Biochemist: The target is a bacterial addiction module toxin of the HicA family, with this sequence: MPSNLSSKDVAWILEQIGIVLKRRGKEDVYVGEYAGNQKIVIVPRNKKNIPQGTLNSIWRQAGISSKTADEIWRKR

The starting nanobody, numbered sequentially along its chain, is: AVQLQASGGGFVQPGGSLRLSCAASGFTFSDYDMGWFRQAPGKEREFVSAILDYGDFTYYADSVKGRFTISRDNSKNTVYLQMNSLRAEDTATYYCARVRFGLDEDNELVPKPDVWGQGTQVTVSS

This is the structural model for those sequences.
């Protein structure tokens, strides 16, 4: 389970699965197609350490498990 | 003034189709995400579908996925909802809204309306 991830770390993980920054705002919006489905993912801006509940939501929005996110993160 | 005007509702038999339109004015339409919501009598208003500012990405409630298609034409400041394979449970007043994506109390992705249109009635007879 990935922990201690920043907003930049999350962005990097999302980019590895084709979900990329669409626009910046109060929260950043990432979009892409993953596993045959369109995905919209909301990521908090400028966080050094995103809370675990928010990380779990990001993975759900992206359509991946925390295990898949951890596997991606370990390959950086 | 920001205005959203939905139209195209009507009476249809089960299995039929309808296309809703929502004309927007008073804001830069192409800068905003849009959505459709519906409310059946005695029930809470529920999310149906949303579309991002340039129409490149869409989001659907599970209950309508595969049957409804949201689209937009930024040159006409209009968002559409094509409703196919209509069922009695689709009977409701349909509202268009300007939305912003965010998270609810359970950290689930939710389109959040900040401007509502007037509704248009859809009635699917059984």
């Amino acid at each position: 389970m990935p922990s201690n991830l920043s907003s930049k770390d999350v962005a990097w993980i999302l980019e590895q699965i084709g979900i990329v920054l669409k626009r910046r705002g109060k929260e950043d919006v990432y979009v892409g197609e993953y596993a045959g489905n369109q995905k919209i993912v909301i990521v908090p801006r400028n966080k050094k350490n995103i809370p675990q509940g928010t990380l779990n939501s990001i993975w759900r929005q992206a359509g991946i498990s925390s295990k898949t996110a951890d596997e991606i993160w370990r390959k950086r | 003034a920001v205005q959203l005007q939905a139209s195209g509702g009507g009476f249809v038999q089960p299995g039929g189709s309808l296309r809703l339109s929502c004309a927007a004015s008073g804001f830069t339409f192409s800068d905003y995400d849009m959505g459709w919501f519906r409310q059946a009598p005695g029930k809470e208003r529920e999310f149906v579908s949303a579309i991002l500012d340039y129409g490149d990405f869409t989001y659907y409630a599970d209950s309508v996925k595969g049957r409804f298609t949201i689209s937009r034409d930024n040159s006409k400041n209009t968002v559409y909802l094509q409703m196919n394979s209509l069922r009695a449970e689709d009977t409701a007043t349909y509202y268009c809204a300007r939305v912003r994506f965010g998270l609810d109390e359970d950290n689930e992705l939710v389109p959040k309306p900040d401007v509502w249109g007037q509704g248009t009635q859809v009635t699917v007879s059984s």

Structural biologist: Every structure and every effect of a substitution here is inferred from computational prediction, not measured.

Biochemist: Can D56W/L109Y in the nanobody be regarded as beneficial for engagement of the target?

Structural biologist: No, it is predicted to be severely detrimental. In the starting binder, D56 in CDR2 forms a salt bridge with target K22 and a backbone hydrogen bond to target Q38, while L109 in CDR3 rests against target I40, I42 and Q61. With both replaced, the binder cannot be placed reliably. Bulky aromatics may crowd these sites, but the blame cannot be divided between them.

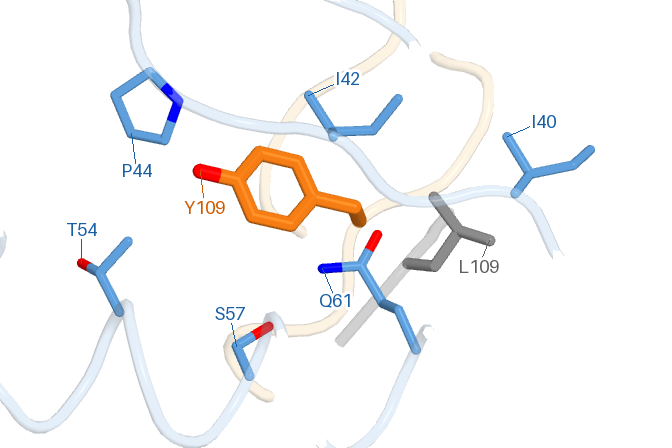
L109Y, with the old side chain gray, the new one orange, and target residues including I40, I42 and Q61 blue. These views use one predicted model apiece and draw its polar contacts as dashes; the description keeps to bonds found in a majority of the models.

Biochemist: Does D33G/Y59R sacrifice binding strength?

Structural biologist: Yes, predicted strength is sacrificed. Binder D33 in CDR1 pairs with target R23, whereas binder Y59 only grazes target I40. Glycine removes the carboxylate, and arginine adds positive charge facing an already basic target. Either could hurt, and this design has no dependable pose to examine.

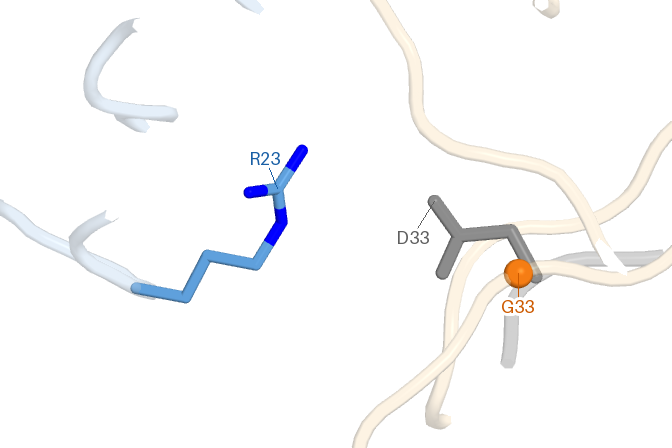
D33G beside target R23.

Biochemist: I only have budget for variants that improve binding. Does L109I qualify?

Structural biologist: It doesn't; predicted binding goes down. Leucine fits against target I40, I42 and Q61, but with isoleucine the binder's placement becomes uncertain. The two are equal in size and both hydrophobic, so I suspect that branching close to the backbone suits this site poorly.

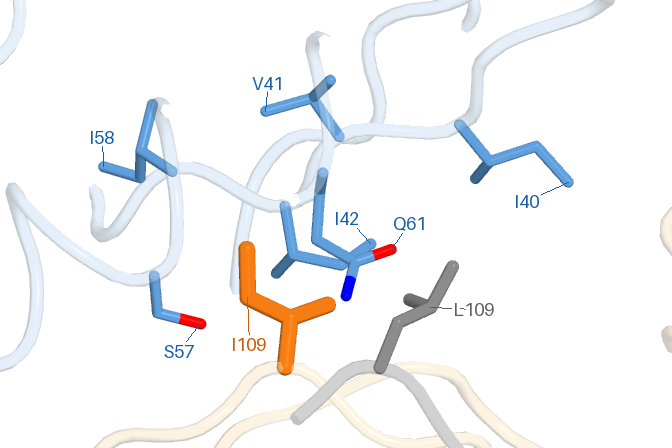
L109I among target residues including I40, I42 and Q61.

Biochemist: Can L103T be regarded as beneficial?

Structural biologist: No, it is inconsequential in the prediction. Binder L103 in CDR3 brushes target S57 and Q61, while threonine settles against target I42. That exchange brings no evident advantage, so the starting design remains the running best.

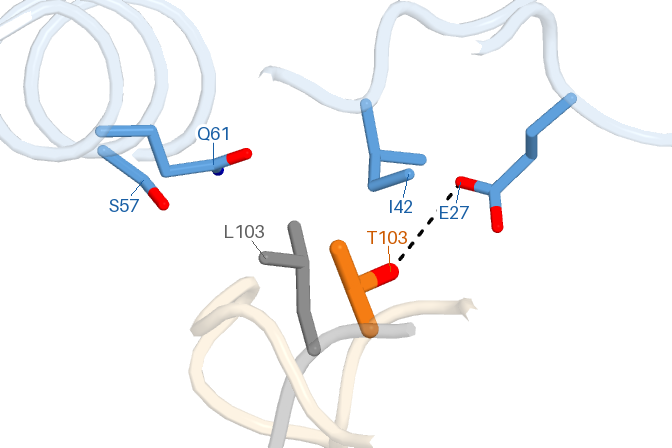
L103T with target E27, I42, S57 and Q61.

Biochemist: Does E108Q cost binding strength?

Structural biologist: Yes, computed strength falls. Binder E108 in CDR3 makes a salt bridge with R60 on a target helix. Glutamine has a similar shape but no charge, and the binder no longer finds a convincing position. That suggests the charge pair helps anchor this version of the loop.

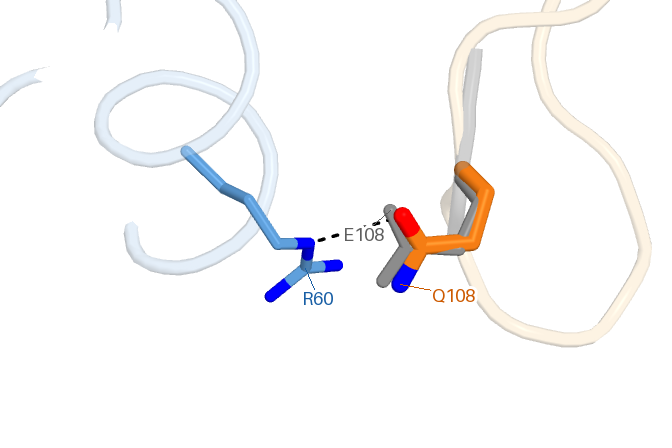
E108Q beside target R60.

Biochemist: Does Y54D qualify for a budget reserved for better binders?

Structural biologist: It qualifies; predicted binding goes up, and this becomes the running best. Binder Y54 in CDR2 hardly reaches target K22, whereas aspartate forms a salt bridge with it. Binder D56 gives up its own bridge to that lysine, so position 54 may simply be the better place from which to present a negative charge.

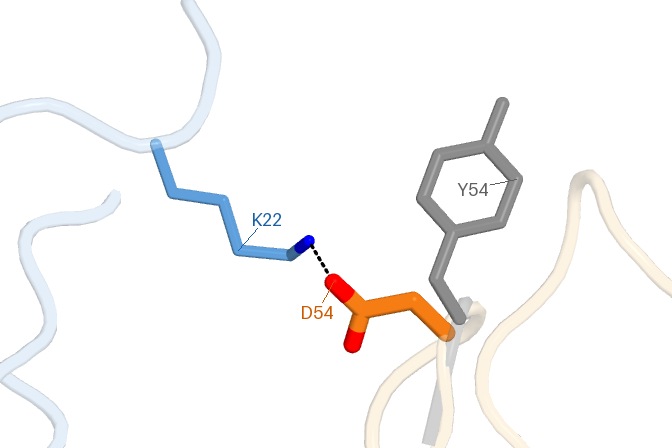
Y54D beside target K22.

Biochemist: On that background, can L52I be considered helpful for engagement?

Structural biologist: No, it is predicted to be detrimental. Binder L52 in CDR2 lies against target K22 and I40. Isoleucine only skims target K22, R23 and V29, and neighboring binder D53 loses its salt bridge to K22. Leucine's shape seems to matter both for reaching I40 and for positioning the acid next door.

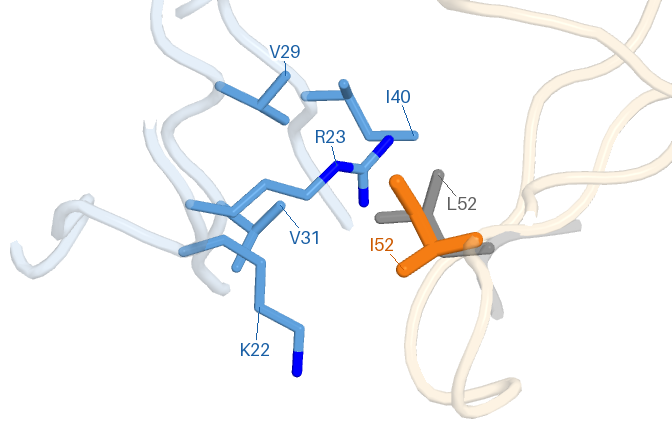
L52I with target K22, R23, V29, V31 and I40.

Biochemist: Does F57M sacrifice binding strength?

Structural biologist: Yes, modelled binding weakens. Binder F57 in CDR2 covers V31, G32, Q38 and I40 on the target's strands. Methionine keeps all but I40. Binder L52 also loses I40, and binder D56 loses its backbone hydrogen bond to Q38. A flat, rigid ring probably seats this loop better than a flexible chain does.

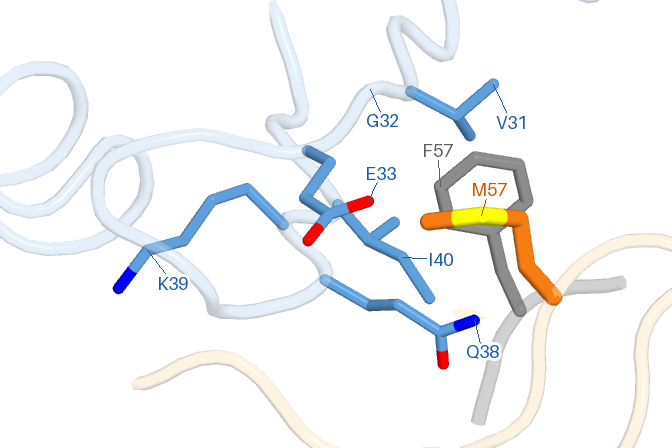
F57M with target residues including V31, G32, Q38 and I40.

Biochemist: If I pay only for improved binding, does D33L/F57W make the cut?

Structural biologist: It doesn't; predicted binding drops sharply, and no trustworthy pose emerges. Leucine cannot replace the salt bridge from binder D33 to target R23, and tryptophan may be too large for the phenylalanine's place over target V31 and G32. Since they change together, neither can be singled out.

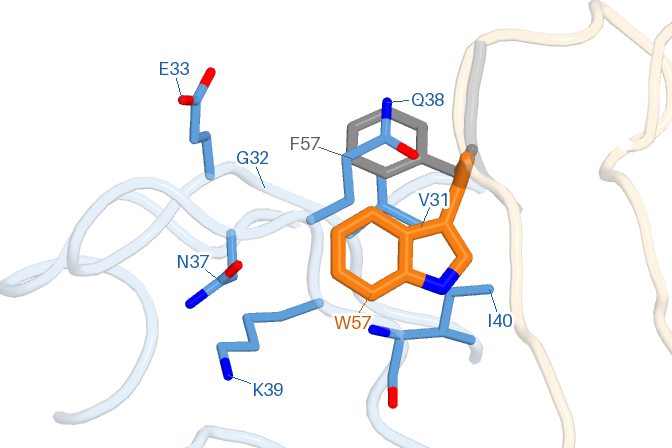
F57W laid onto the earlier design's pose, with target residues including V31, G32, Q38 and I40.

Biochemist: Can D53F be regarded as beneficial for engagement?

Structural biologist: No, the computed effect is detrimental. Binder D53 in CDR2 forms salt bridges with target K22 and R23, and phenylalanine merely leans on them. Binder D56 regains its bridge to K22, but binder D56 and T58 lose their backbone hydrogen bonds to target Q38, and binder L52 leaves target I40. This basic patch apparently favors an acid over a hydrophobic ring.

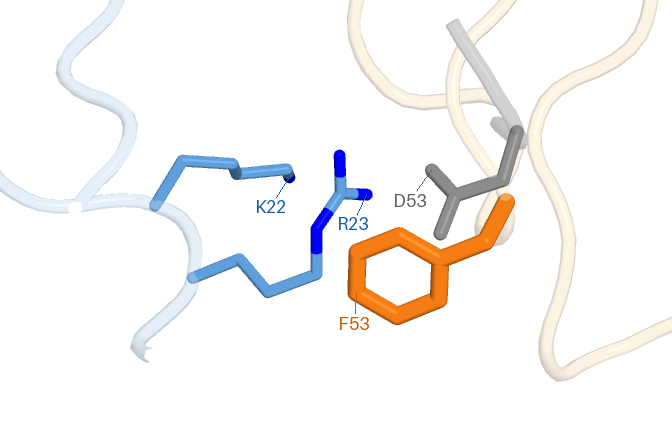
D53F beside target K22 and R23.

Biochemist: Does P111A give up any binding strength?

Structural biologist: No, predicted strength improves, and P111A joins Y54D in the running best. Neither proline nor alanine at this CDR3 position has a persistent contact with the target, so the contacts don't explain the gain. Relief of proline's backbone constraint is one possibility.

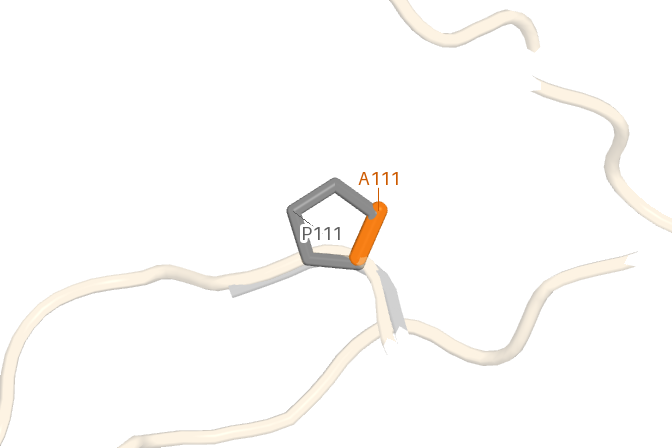
P111A, with no target residue close enough to be drawn.

Biochemist: Does L109K earn a place in my budget?

Structural biologist: It does; predicted binding rises, and the substitution is carried forward. Like leucine, lysine lies against target I42 and Q61, but it trades packing against target I40 for a hydrogen bond to that residue's backbone. Elsewhere, binder F101 picks up contact with target I42, binder L103 meets target P44, and binder N107 hydrogen bonds to target T54. Lysine's unbranched stem plausibly supplies the nonpolar contact while its amine reaches a backbone carbonyl.

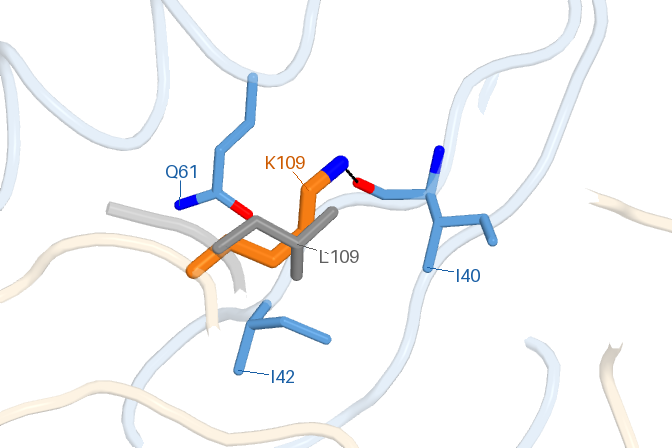
L109K with target I40, I42 and Q61.

Biochemist: Can V99T/N107G be counted as beneficial?

Structural biologist: Yes, it is predicted to be beneficial, and both CDR3 substitutions enter the running best. Binder position 99 makes no lasting target contact before or after. Glycine at 107 gives up asparagine's hydrogen bond and packing with target T54 but keeps the backbone hydrogen bond to target S57, and binder E108 gains a hydrogen bond to S57. Glycine may let the loop settle against the helix, though the credit belongs to the pair.

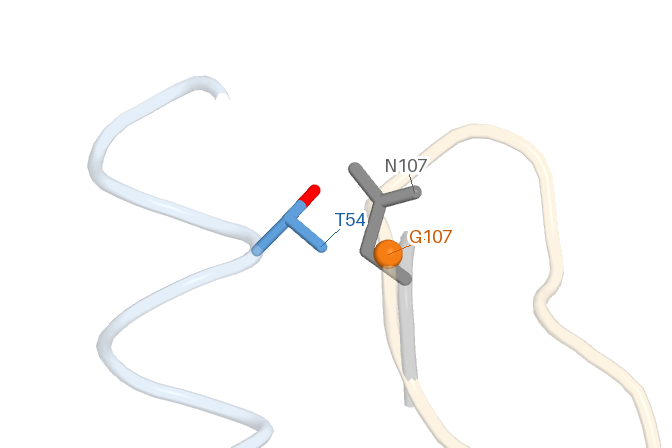
N107G beside target T54.

Biochemist: Does F57Q sacrifice binding strength?

Structural biologist: Yes, strength is expected to fall. Glutamine still meets target V31 and I40 but loses the ring's contacts with target G32 and Q38. As with methionine, a flexible side chain appears to cover this surface less well.

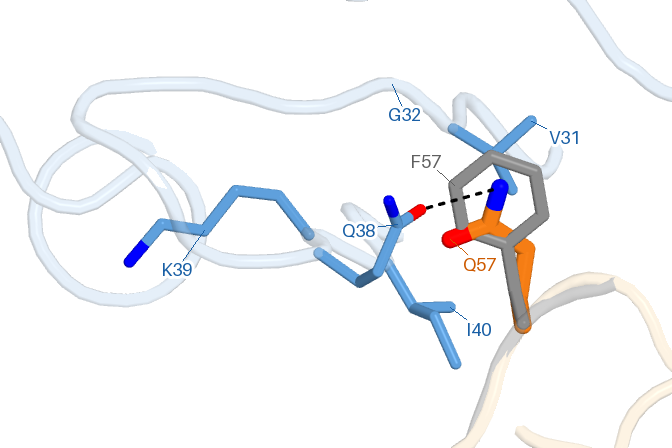
F57Q with target V31, G32, Q38, K39 and I40.

Biochemist: Does E108Q qualify as an improvement worth funding on the current running best?

Structural biologist: It doesn't; predicted binding is flat, so glutamate stays. Binder E108 now has a hydrogen bond to target S57 as well as its salt bridge with target R60, and glutamine replaces these with a hydrogen bond to R60. The same substitution harms the starting design, so perhaps the improved interface depends less on this charge.

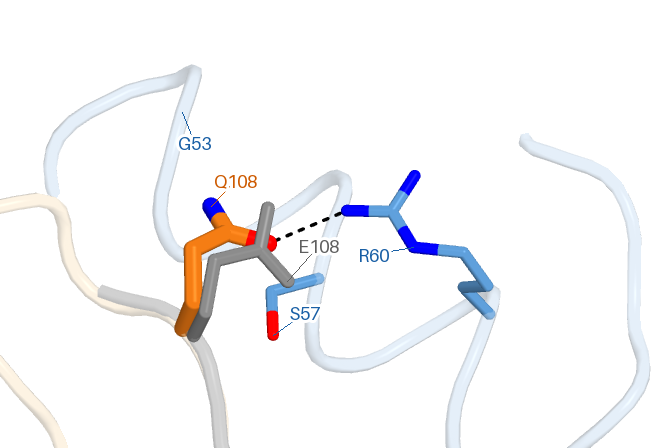
E108Q with target G53, S57 and R60.

Biochemist: Can G102L be regarded as good for engagement?

Structural biologist: No, it is modelled as detrimental. Binder G102 in CDR3 lightly touches target E27 and I42, and leucine adds only a glancing contact with target K26. Binder K112 is no longer close to the like-charged K26, which should help, but binder E108 loses its hydrogen bond to target S57. The loop may need glycine's small size or backbone freedom here.

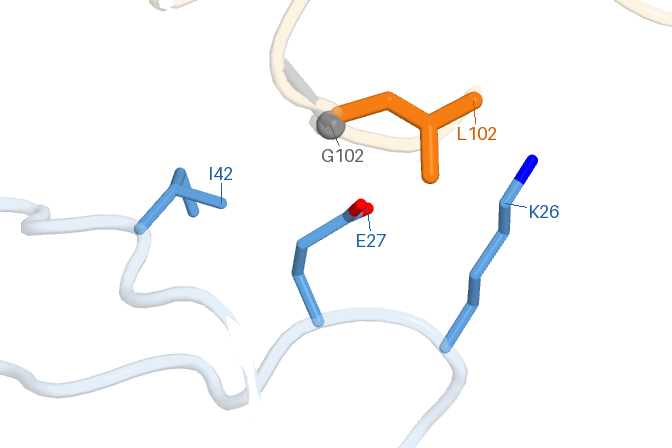
G102L with target K26, E27 and I42.

Biochemist: Does F57N cost binding strength?

Structural biologist: Yes, predicted strength is lost. Asparagine retains contact with target V31, Q38 and I40 but not G32. Although most partners are unchanged, a small polar amide is probably a poor substitute for a broad nonpolar ring against valine and isoleucine.

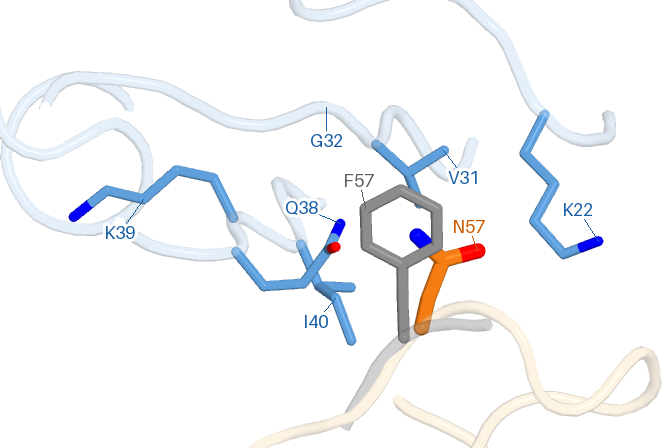
F57N with target residues including V31, G32, Q38 and I40.

Biochemist: Which design is best overall?

Structural biologist: The one carrying Y54D/V99T/N107G/L109K/P111A. It is predicted to bind far better than the start, with a confidently modelled interface: AVQLQASGGGFVQPGGSLRLSCAASGFTFSDYDMGWFRQAPGKEREFVSAILDDGDFTYYADSVKGRFTISRDNSKNTVYLQMNSLRAEDTATYYCARTRFGLDEDGEKVAKPDVWGQGTQVTVSS

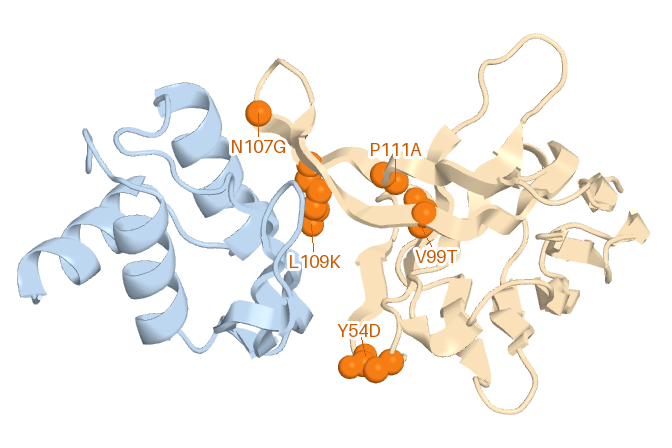
The whole final complex, with the target pale blue, the binder pale orange, and side chains that differ from the start as orange spheres.

Biochemist: What does this target want from a binder?

Structural biologist: The predictions favor acids at binder positions 33, 53 and 54, facing target K22 and R23, although D33 is never changed alone. Beside them, they favor leucine at 52 and phenylalanine at 57 over the target's strands around I40, with binder D56 and T58 making backbone hydrogen bonds to target Q38.

In CDR3, binder F101 and L103 cover the area around target I42, though threonine is tolerated at 103 in the starting design. Lysine is preferred at 109, where it combines packing with a hydrogen bond to the target backbone. Binder G107 and E108 engage the target helix at S57 and R60, with glutamine an acceptable replacement at 108 only in the improved background. Alanine is favored over proline at 111, and T99 and G107 are supported as a pair.

The predictions argue against hydrophobic replacements for the acids facing the basic patch, isoleucine at binder positions 52 or 109, flexible or polar side chains at 57, and leucine in place of glycine at 102.